# A nanobody against a Synechococcales nucleotidyl transferase domain

The starting design is a nanobody that lays its CDR3 along an exposed strand of the target, a polymerase nucleotidyl transferase domain-containing protein from Synechococcales. CDR2 and the framework rest on a neighbouring loop and helix.

Target: MATLSAIRQERRSLRLAELKQGVRVVLEDHPLGEVWLFGSLARGDWDAFSDVDLLAISASSADARNLADALQSAGLGDDVLALSTDDWQRLRSGDDPYWRVIGAEALRLDTP

Starting nanobody: EVQLVESGGGLVQAGGSLRLSCVASGITSGLNHMAWYRQPPGNERDWVATIRYDEIYYADSVKGRFTVSRDNAKNTLYLQMNSLEPEDTATYYCWDFKRGIWGQGTLVTVSS

All structures and changes in binding are computed by a model, not measured. Numbering is sequential along each chain, not by an antibody scheme. Substitutions are always in the binder, and each mutant is compared with the baseline, the best design so far.

## Around target Asp79 and Tyr98

The first mutant changes histidine 33 to asparagine and phenylalanine 97 to tryptophan. His33 hydrogen-bonds to target Asp79 and touches Leu81; Phe97 lies against target Tyr98 and Trp99. Predicted affinity is lower. Trp97 keeps both partners, but Asn33, perhaps too short, makes no steady contact. Either substitution could be responsible.

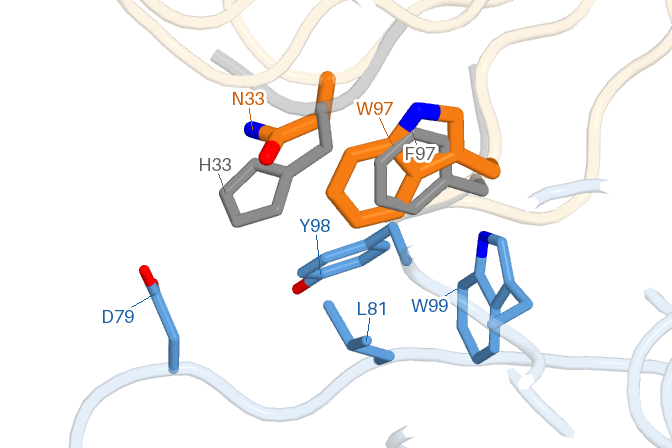
Substitutions at binder 33 and 97 near target Asp79, Leu81, Tyr98 and Trp99, with old side chains gray, new ones orange and target residues blue. Only one of the repeated predictions is pictured each time, with dashes for its possible hydrogen bonds; only those that persist from model to model count as bonds in the text.

Next come histidine 33 to aspartate, threonine 50 to tyrosine and arginine 52 to lysine. The originals bond to target Asp79 (His33, Arg52), Asp96 (Thr50) and Tyr98 (Arg52). Computed binding drops sharply. No reliable pose emerges; an acid facing Asp79 is one possible cause.

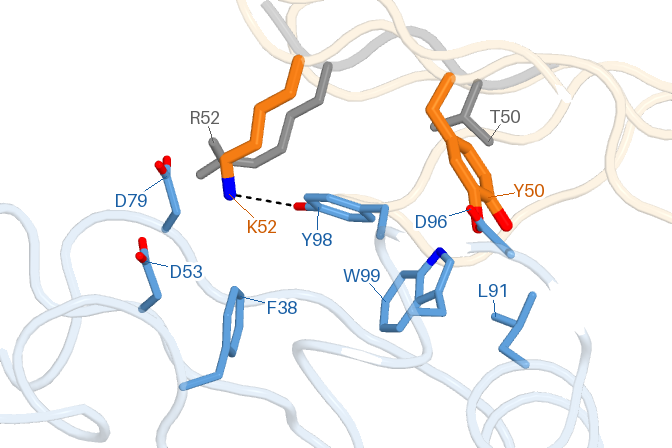
Threonine 50 to tyrosine and arginine 52 to lysine, near target Asp79, Asp96 and Tyr98.

## The pocket by target Ser61

Glycine 100, which bonds through its backbone to target Ser61 and Ala82, becomes aspartate. This mutant is predicted to bind more tightly and becomes the baseline. Asp100 hydrogen-bonds to target Ser61 and the Ser84 backbone and packs against Leu83. These gains apparently outweigh the like charge of nearby target Asp87.

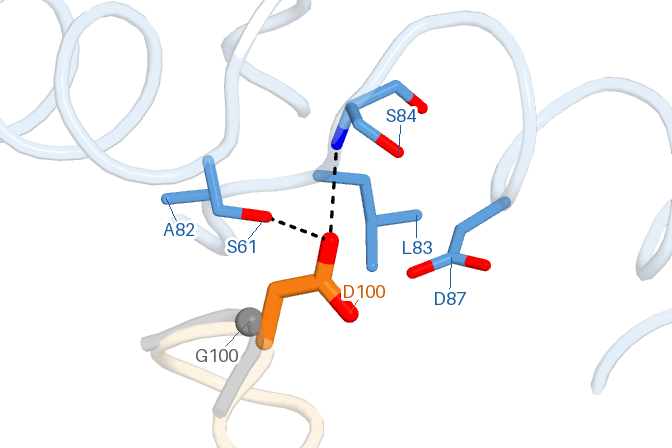
Glycine 100 to aspartate, near target Ser61, Leu83, Ser84 and Asp87.

Changing aspartate 100 to valine replaces that hydrogen-bonding group with a hydrocarbon. Predicted affinity is much lower. Val100 touches only target Ala82, and binder residue 98 loses its backbone bond there, suggesting that a branched, nonpolar side chain unsettles the loop.

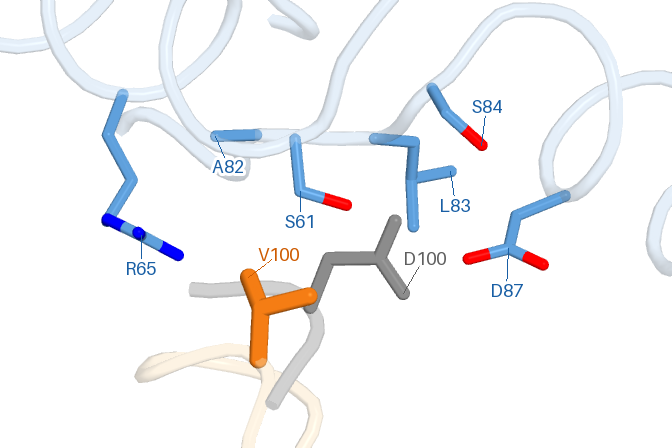
Aspartate 100 to valine, near target Ser61, Ala82 and Ser84.

## The target strand and its flanks

Arginine 52 to histidine is paired with lysine 98 to leucine. Both originals form salt bridges to target Asp79; Arg52 also reaches target Asp53 and Tyr98, and Lys98 contacts Val80, Leu81 and Ala82. Computed binding goes up, and both substitutions are carried forward. His52 retains target Tyr98, while Leu98 retains Leu81 and the backbone bond to Ala82. The salt bridges seem dispensable, though the contacts do not explain the gain.

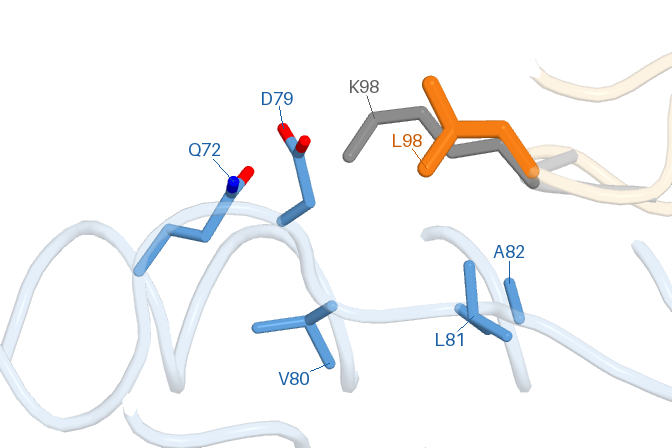
Lysine 98 to leucine, beside target Asp79, Leu81 and Ala82.

Phenylalanine 97 to tryptophan is now made alone, enlarging the ring that meets target Tyr98 and Trp99. The mutant is predicted to bind far more weakly. Trp97 adds target Leu81, but binder Trp95 loses target Trp99, so the larger ring may crowd its neighbours.

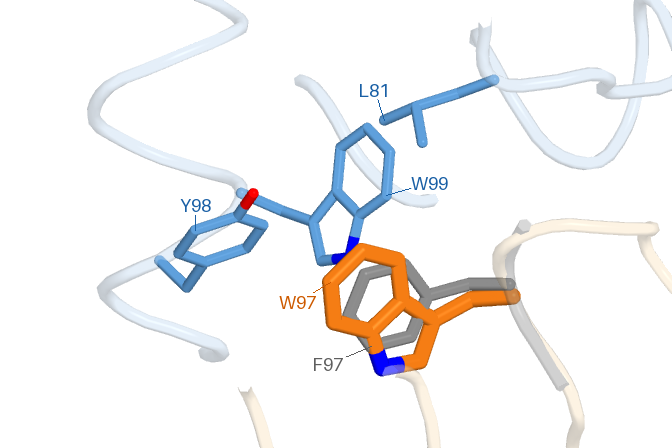
Phenylalanine 97 to tryptophan, among target Leu81, Tyr98 and Trp99.

Histidine 33, by now only grazing target Asp79 and Leu81, becomes tyrosine. Predicted affinity is essentially unchanged, and the baseline stays. Tyr33 packs against both and hydrogen-bonds to Asp79, contacts that seem to add little.

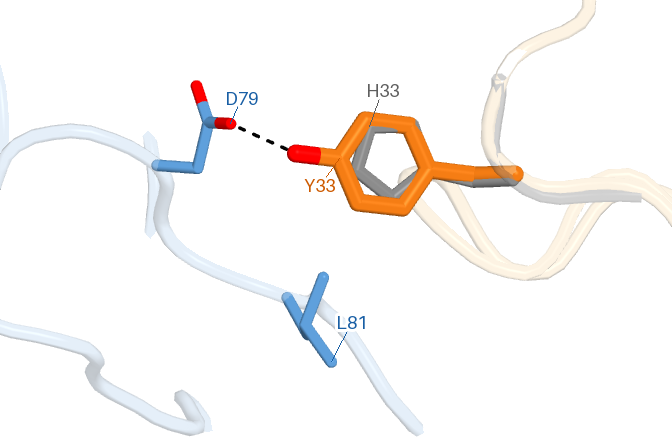
Histidine 33 to tyrosine, beside target Asp79 and Leu81.

Tyrosine 57 to lysine comes with leucine 98 to valine. Tyr57 covers target Pro97 and Tyr98, while Leu98 lies on the strand. Computed binding falls steeply. With no dependable pose, the lost ring and the shorter side chain both remain suspects.

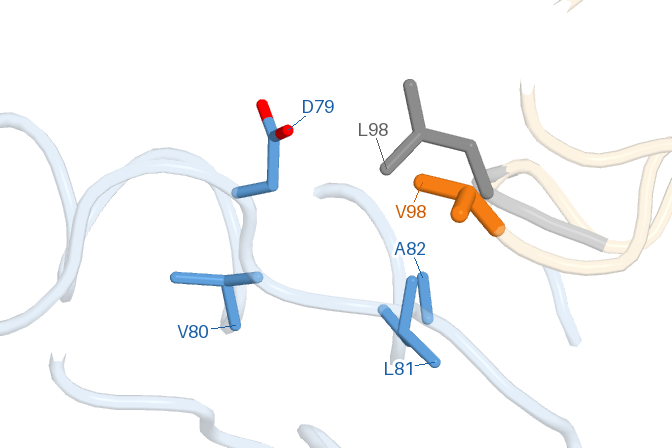
Leucine 98 to valine, laid onto the baseline pose beside target Leu81 and Ala82.

Aspartate 100 to serine shortens the side chain that contacts target Ser61, Leu83 and Ser84. Predicted affinity is lower. Ser100 keeps only the bond to Ser61, so spanning both target serines probably matters.

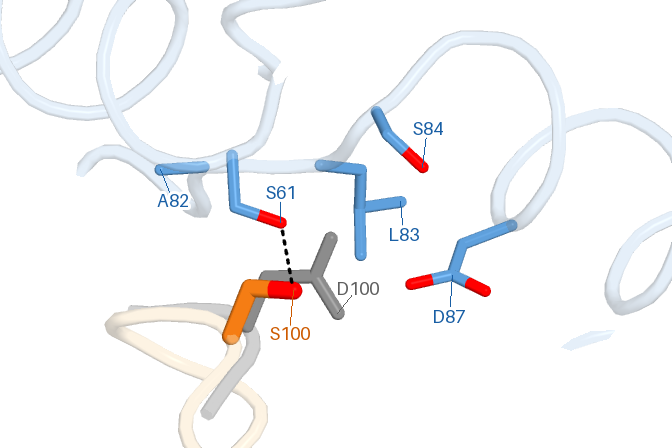
Aspartate 100 to serine, near target Ser61, Leu83 and Ser84.

## The hydrophobic patch at target Leu91 and Trp99

This mutant combines histidine 33 to tyrosine, phenylalanine 97 to leucine and leucine 98 to tryptophan. His33 skims target Asp79 and Leu81, Phe97 meets target Tyr98 and Trp99, and Leu98 contacts Leu81 and Ala82. Computed binding goes up, and all three enter the baseline. Leu97 packs against target Leu91 and Trp99, Tyr33 reaches target Asp79, Leu81 and Trp99, and Trp98 covers Asp79 and Leu81. Closer collective packing is plausible, but no single substitution can be credited.

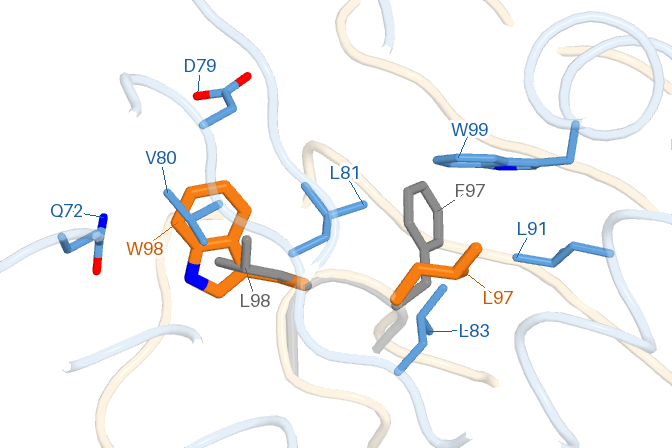
Phenylalanine 97 to leucine and leucine 98 to tryptophan, near target Asp79, Leu81, Leu91 and Trp99.

Leucine 97 to valine trims the side chain between target Leu91 and Trp99. Predicted affinity is far lower, and the model finds no convincing pose. Valine may be too short for a space that tryptophan overfills.

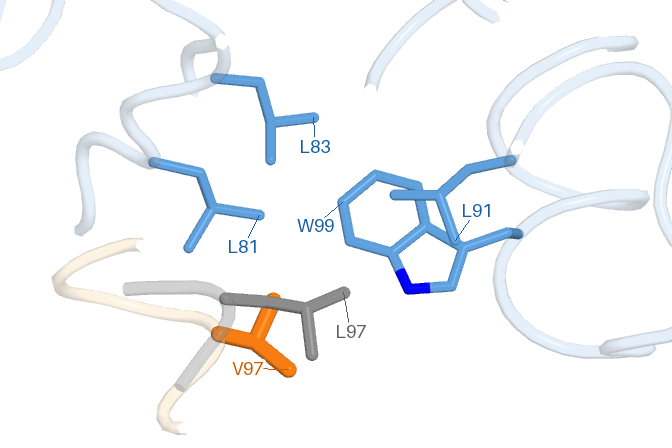
Leucine 97 to valine, near target Leu91 and Trp99.

Tryptophan 98, lying over target Asp79 and Leu81, reverts to lysine. Computed binding holds about level, and Trp98 stays. Lys98 regains the Asp79 salt bridge and keeps Leu81 and the Ala82 backbone bond; charge and ring packing appear interchangeable here.

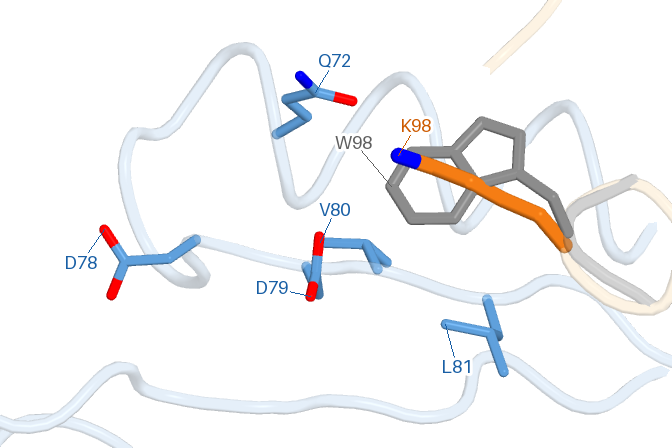
Tryptophan 98 to lysine, beside target Asp79 and Leu81.

## Across the three CDRs

Tyrosine 33 to lysine, tyrosine 53 to asparagine and aspartate 100 to isoleucine are made together. Both tyrosines hydrogen-bond to target Asp79, and Asp100 to target Ser61 and Ser84. The mutant is predicted to bind much more weakly and has no trustworthy pose. Ile100 resembles the earlier valine, though its share is unknown.

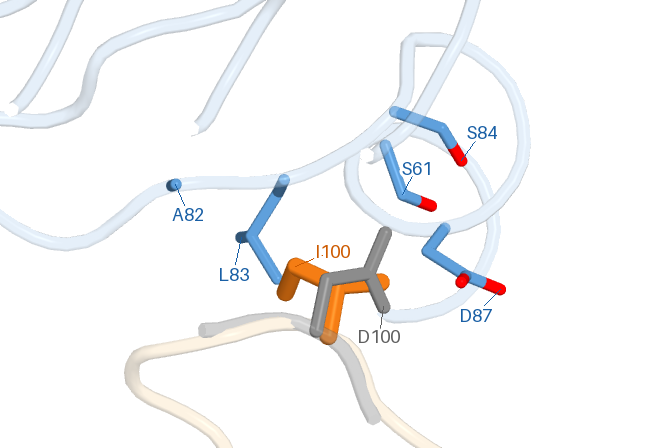
Aspartate 100 to isoleucine, laid onto the baseline pose near target Ser61, Ser84 and Asp87.

Another mutant changes threonine 50 to lysine, histidine 52 to isoleucine and aspartate 100 to lysine. The originals hydrogen-bond to target Asp96, Tyr98 and the two serines, respectively. Computed binding goes far down, with no settled pose. Placing lysines near the target's acids evidently fails to compensate.

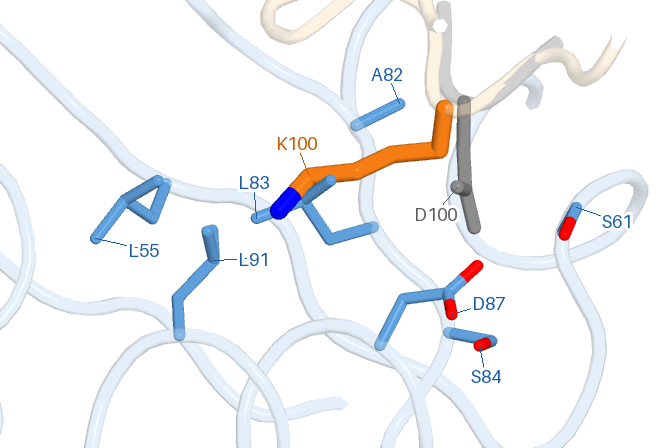
Aspartate 100 to lysine, laid onto the baseline pose near target Ser61, Ser84 and Asp87.

Tyrosine 33 to valine accompanies isoleucine 101 to tyrosine. Tyr33 contacts target Asp79, Leu81 and Trp99; Ile101 leans on target Arg65. Predicted affinity barely moves, so neither is kept. Val33 retains only target Trp99, Tyr101 retains Arg65, and binder Arg99 gains bonds to target Gln72 and Val80, possibly offsetting the losses.

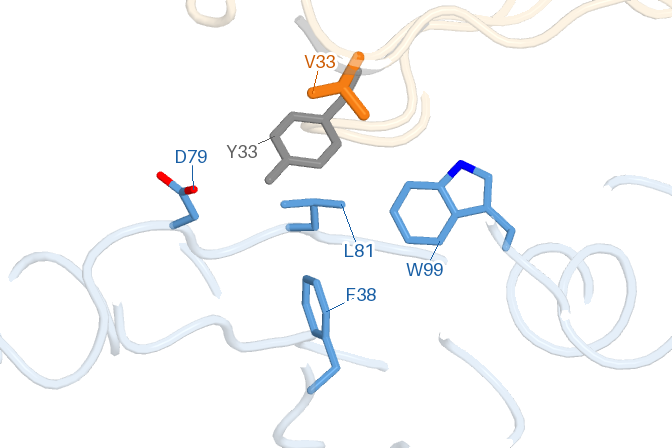
Tyrosine 33 to valine, near target Asp79, Leu81 and Trp99.

## Against the target helices

Tryptophan 95, which spans target Asp87, Arg90 and Leu91, becomes leucine. Computed binding goes down markedly. Leu95 makes no lasting contact, suggesting that this helix needs a broad ring to reach it.

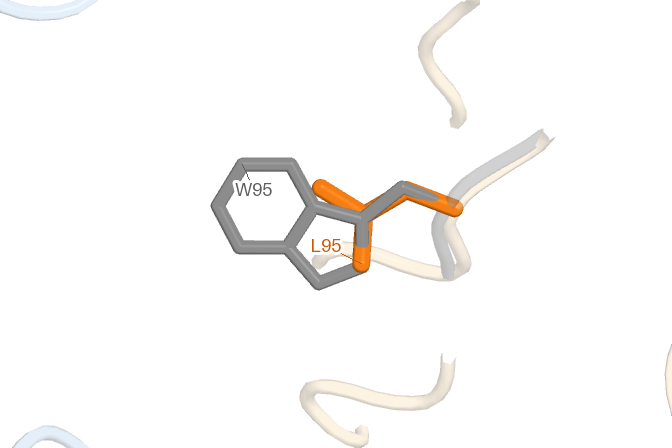
Tryptophan 95 to leucine, with the old binder laid onto the new pose and no target residue close enough to draw.

Threonine 50 to tyrosine returns, with arginine 99 to asparagine. Thr50 bonds to target Asp96; Arg99 packs against target Arg65 and forms a salt bridge with Asp69. Predicted affinity is much lower, and the pose is uncertain. Tyrosine may be too bulky, but neither substitution is isolated.

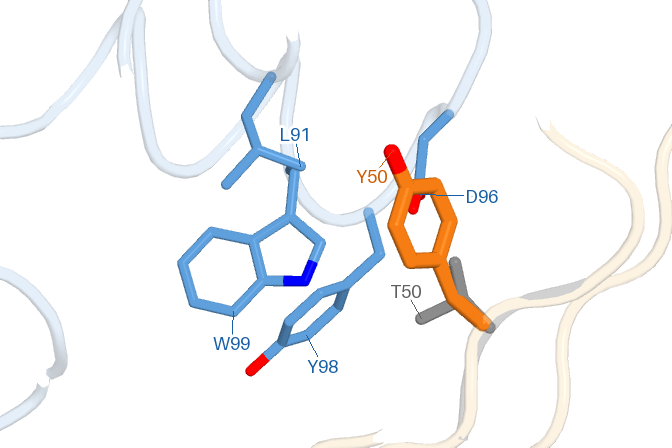
Threonine 50 to tyrosine, laid onto the baseline pose near target Asp96 and Tyr98.

Arginine 99 to phenylalanine replaces the partner of target Arg65 and Asp69 with a neutral ring. This mutant is predicted to bind far more weakly. Phe99 keeps only a backbone bond to Arg65, and losing the salt bridge and packing is the likely cost.

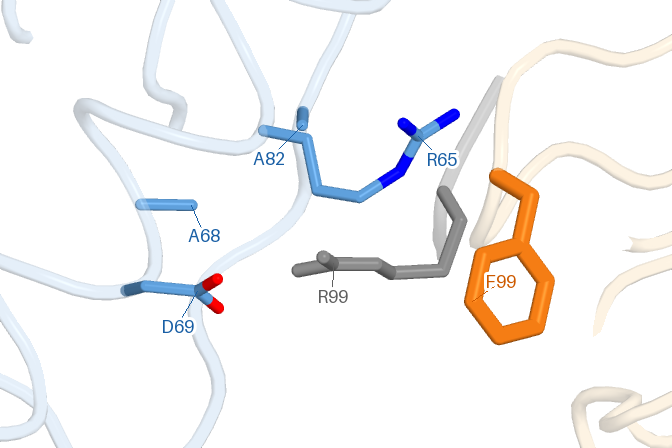
Arginine 99 to phenylalanine, near target Arg65 and Asp69.

## The whole interface

The best design carries Tyr33, His52, Leu97, Trp98 and Asp100. Its modelled interface is confident, and its predicted affinity is far higher than that of the start.

Final nanobody: EVQLVESGGGLVQAGGSLRLSCVASGITSGLNYMAWYRQPPGNERDWVATIHYDEIYYADSVKGRFTVSRDNAKNTLYLQMNSLEPEDTATYYCWDLWRDIWGQGTLVTVSS

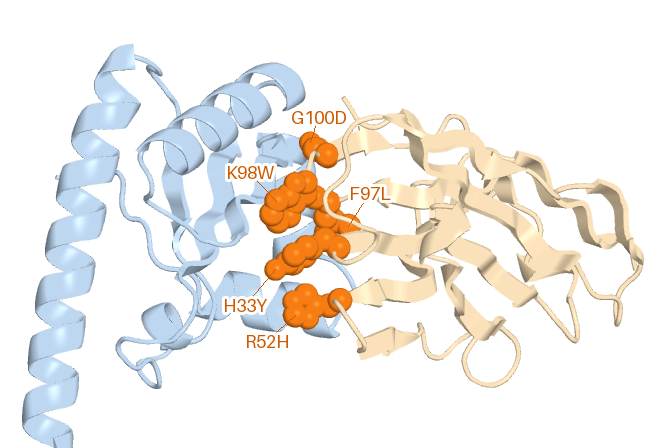
The final complex, with the target pale blue, the binder pale orange and side chains that differ from the start as orange spheres.

The predictions favor an interface carried by CDR3: a broad ring at binder 95 against the target helix bearing Leu91, a medium hydrophobe at 97 beside target Trp99, arginine at 99 reaching target Asp69, and aspartate at 100 bridging target Ser61 and Ser84. Binder 98 accepts lysine, leucine or tryptophan, each keeping the backbone bond to target Ala82, and binder 33 accepts histidine or tyrosine. Thr50 and His52 hold target Asp96 and Tyr98, though neither is tested alone.

The predictions disfavor leucine at 95, tryptophan or valine at 97, phenylalanine at 99, and valine or serine at 100. Large side chains at 50 and charged ones at 33 also warrant caution, although they appear only alongside other substitutions.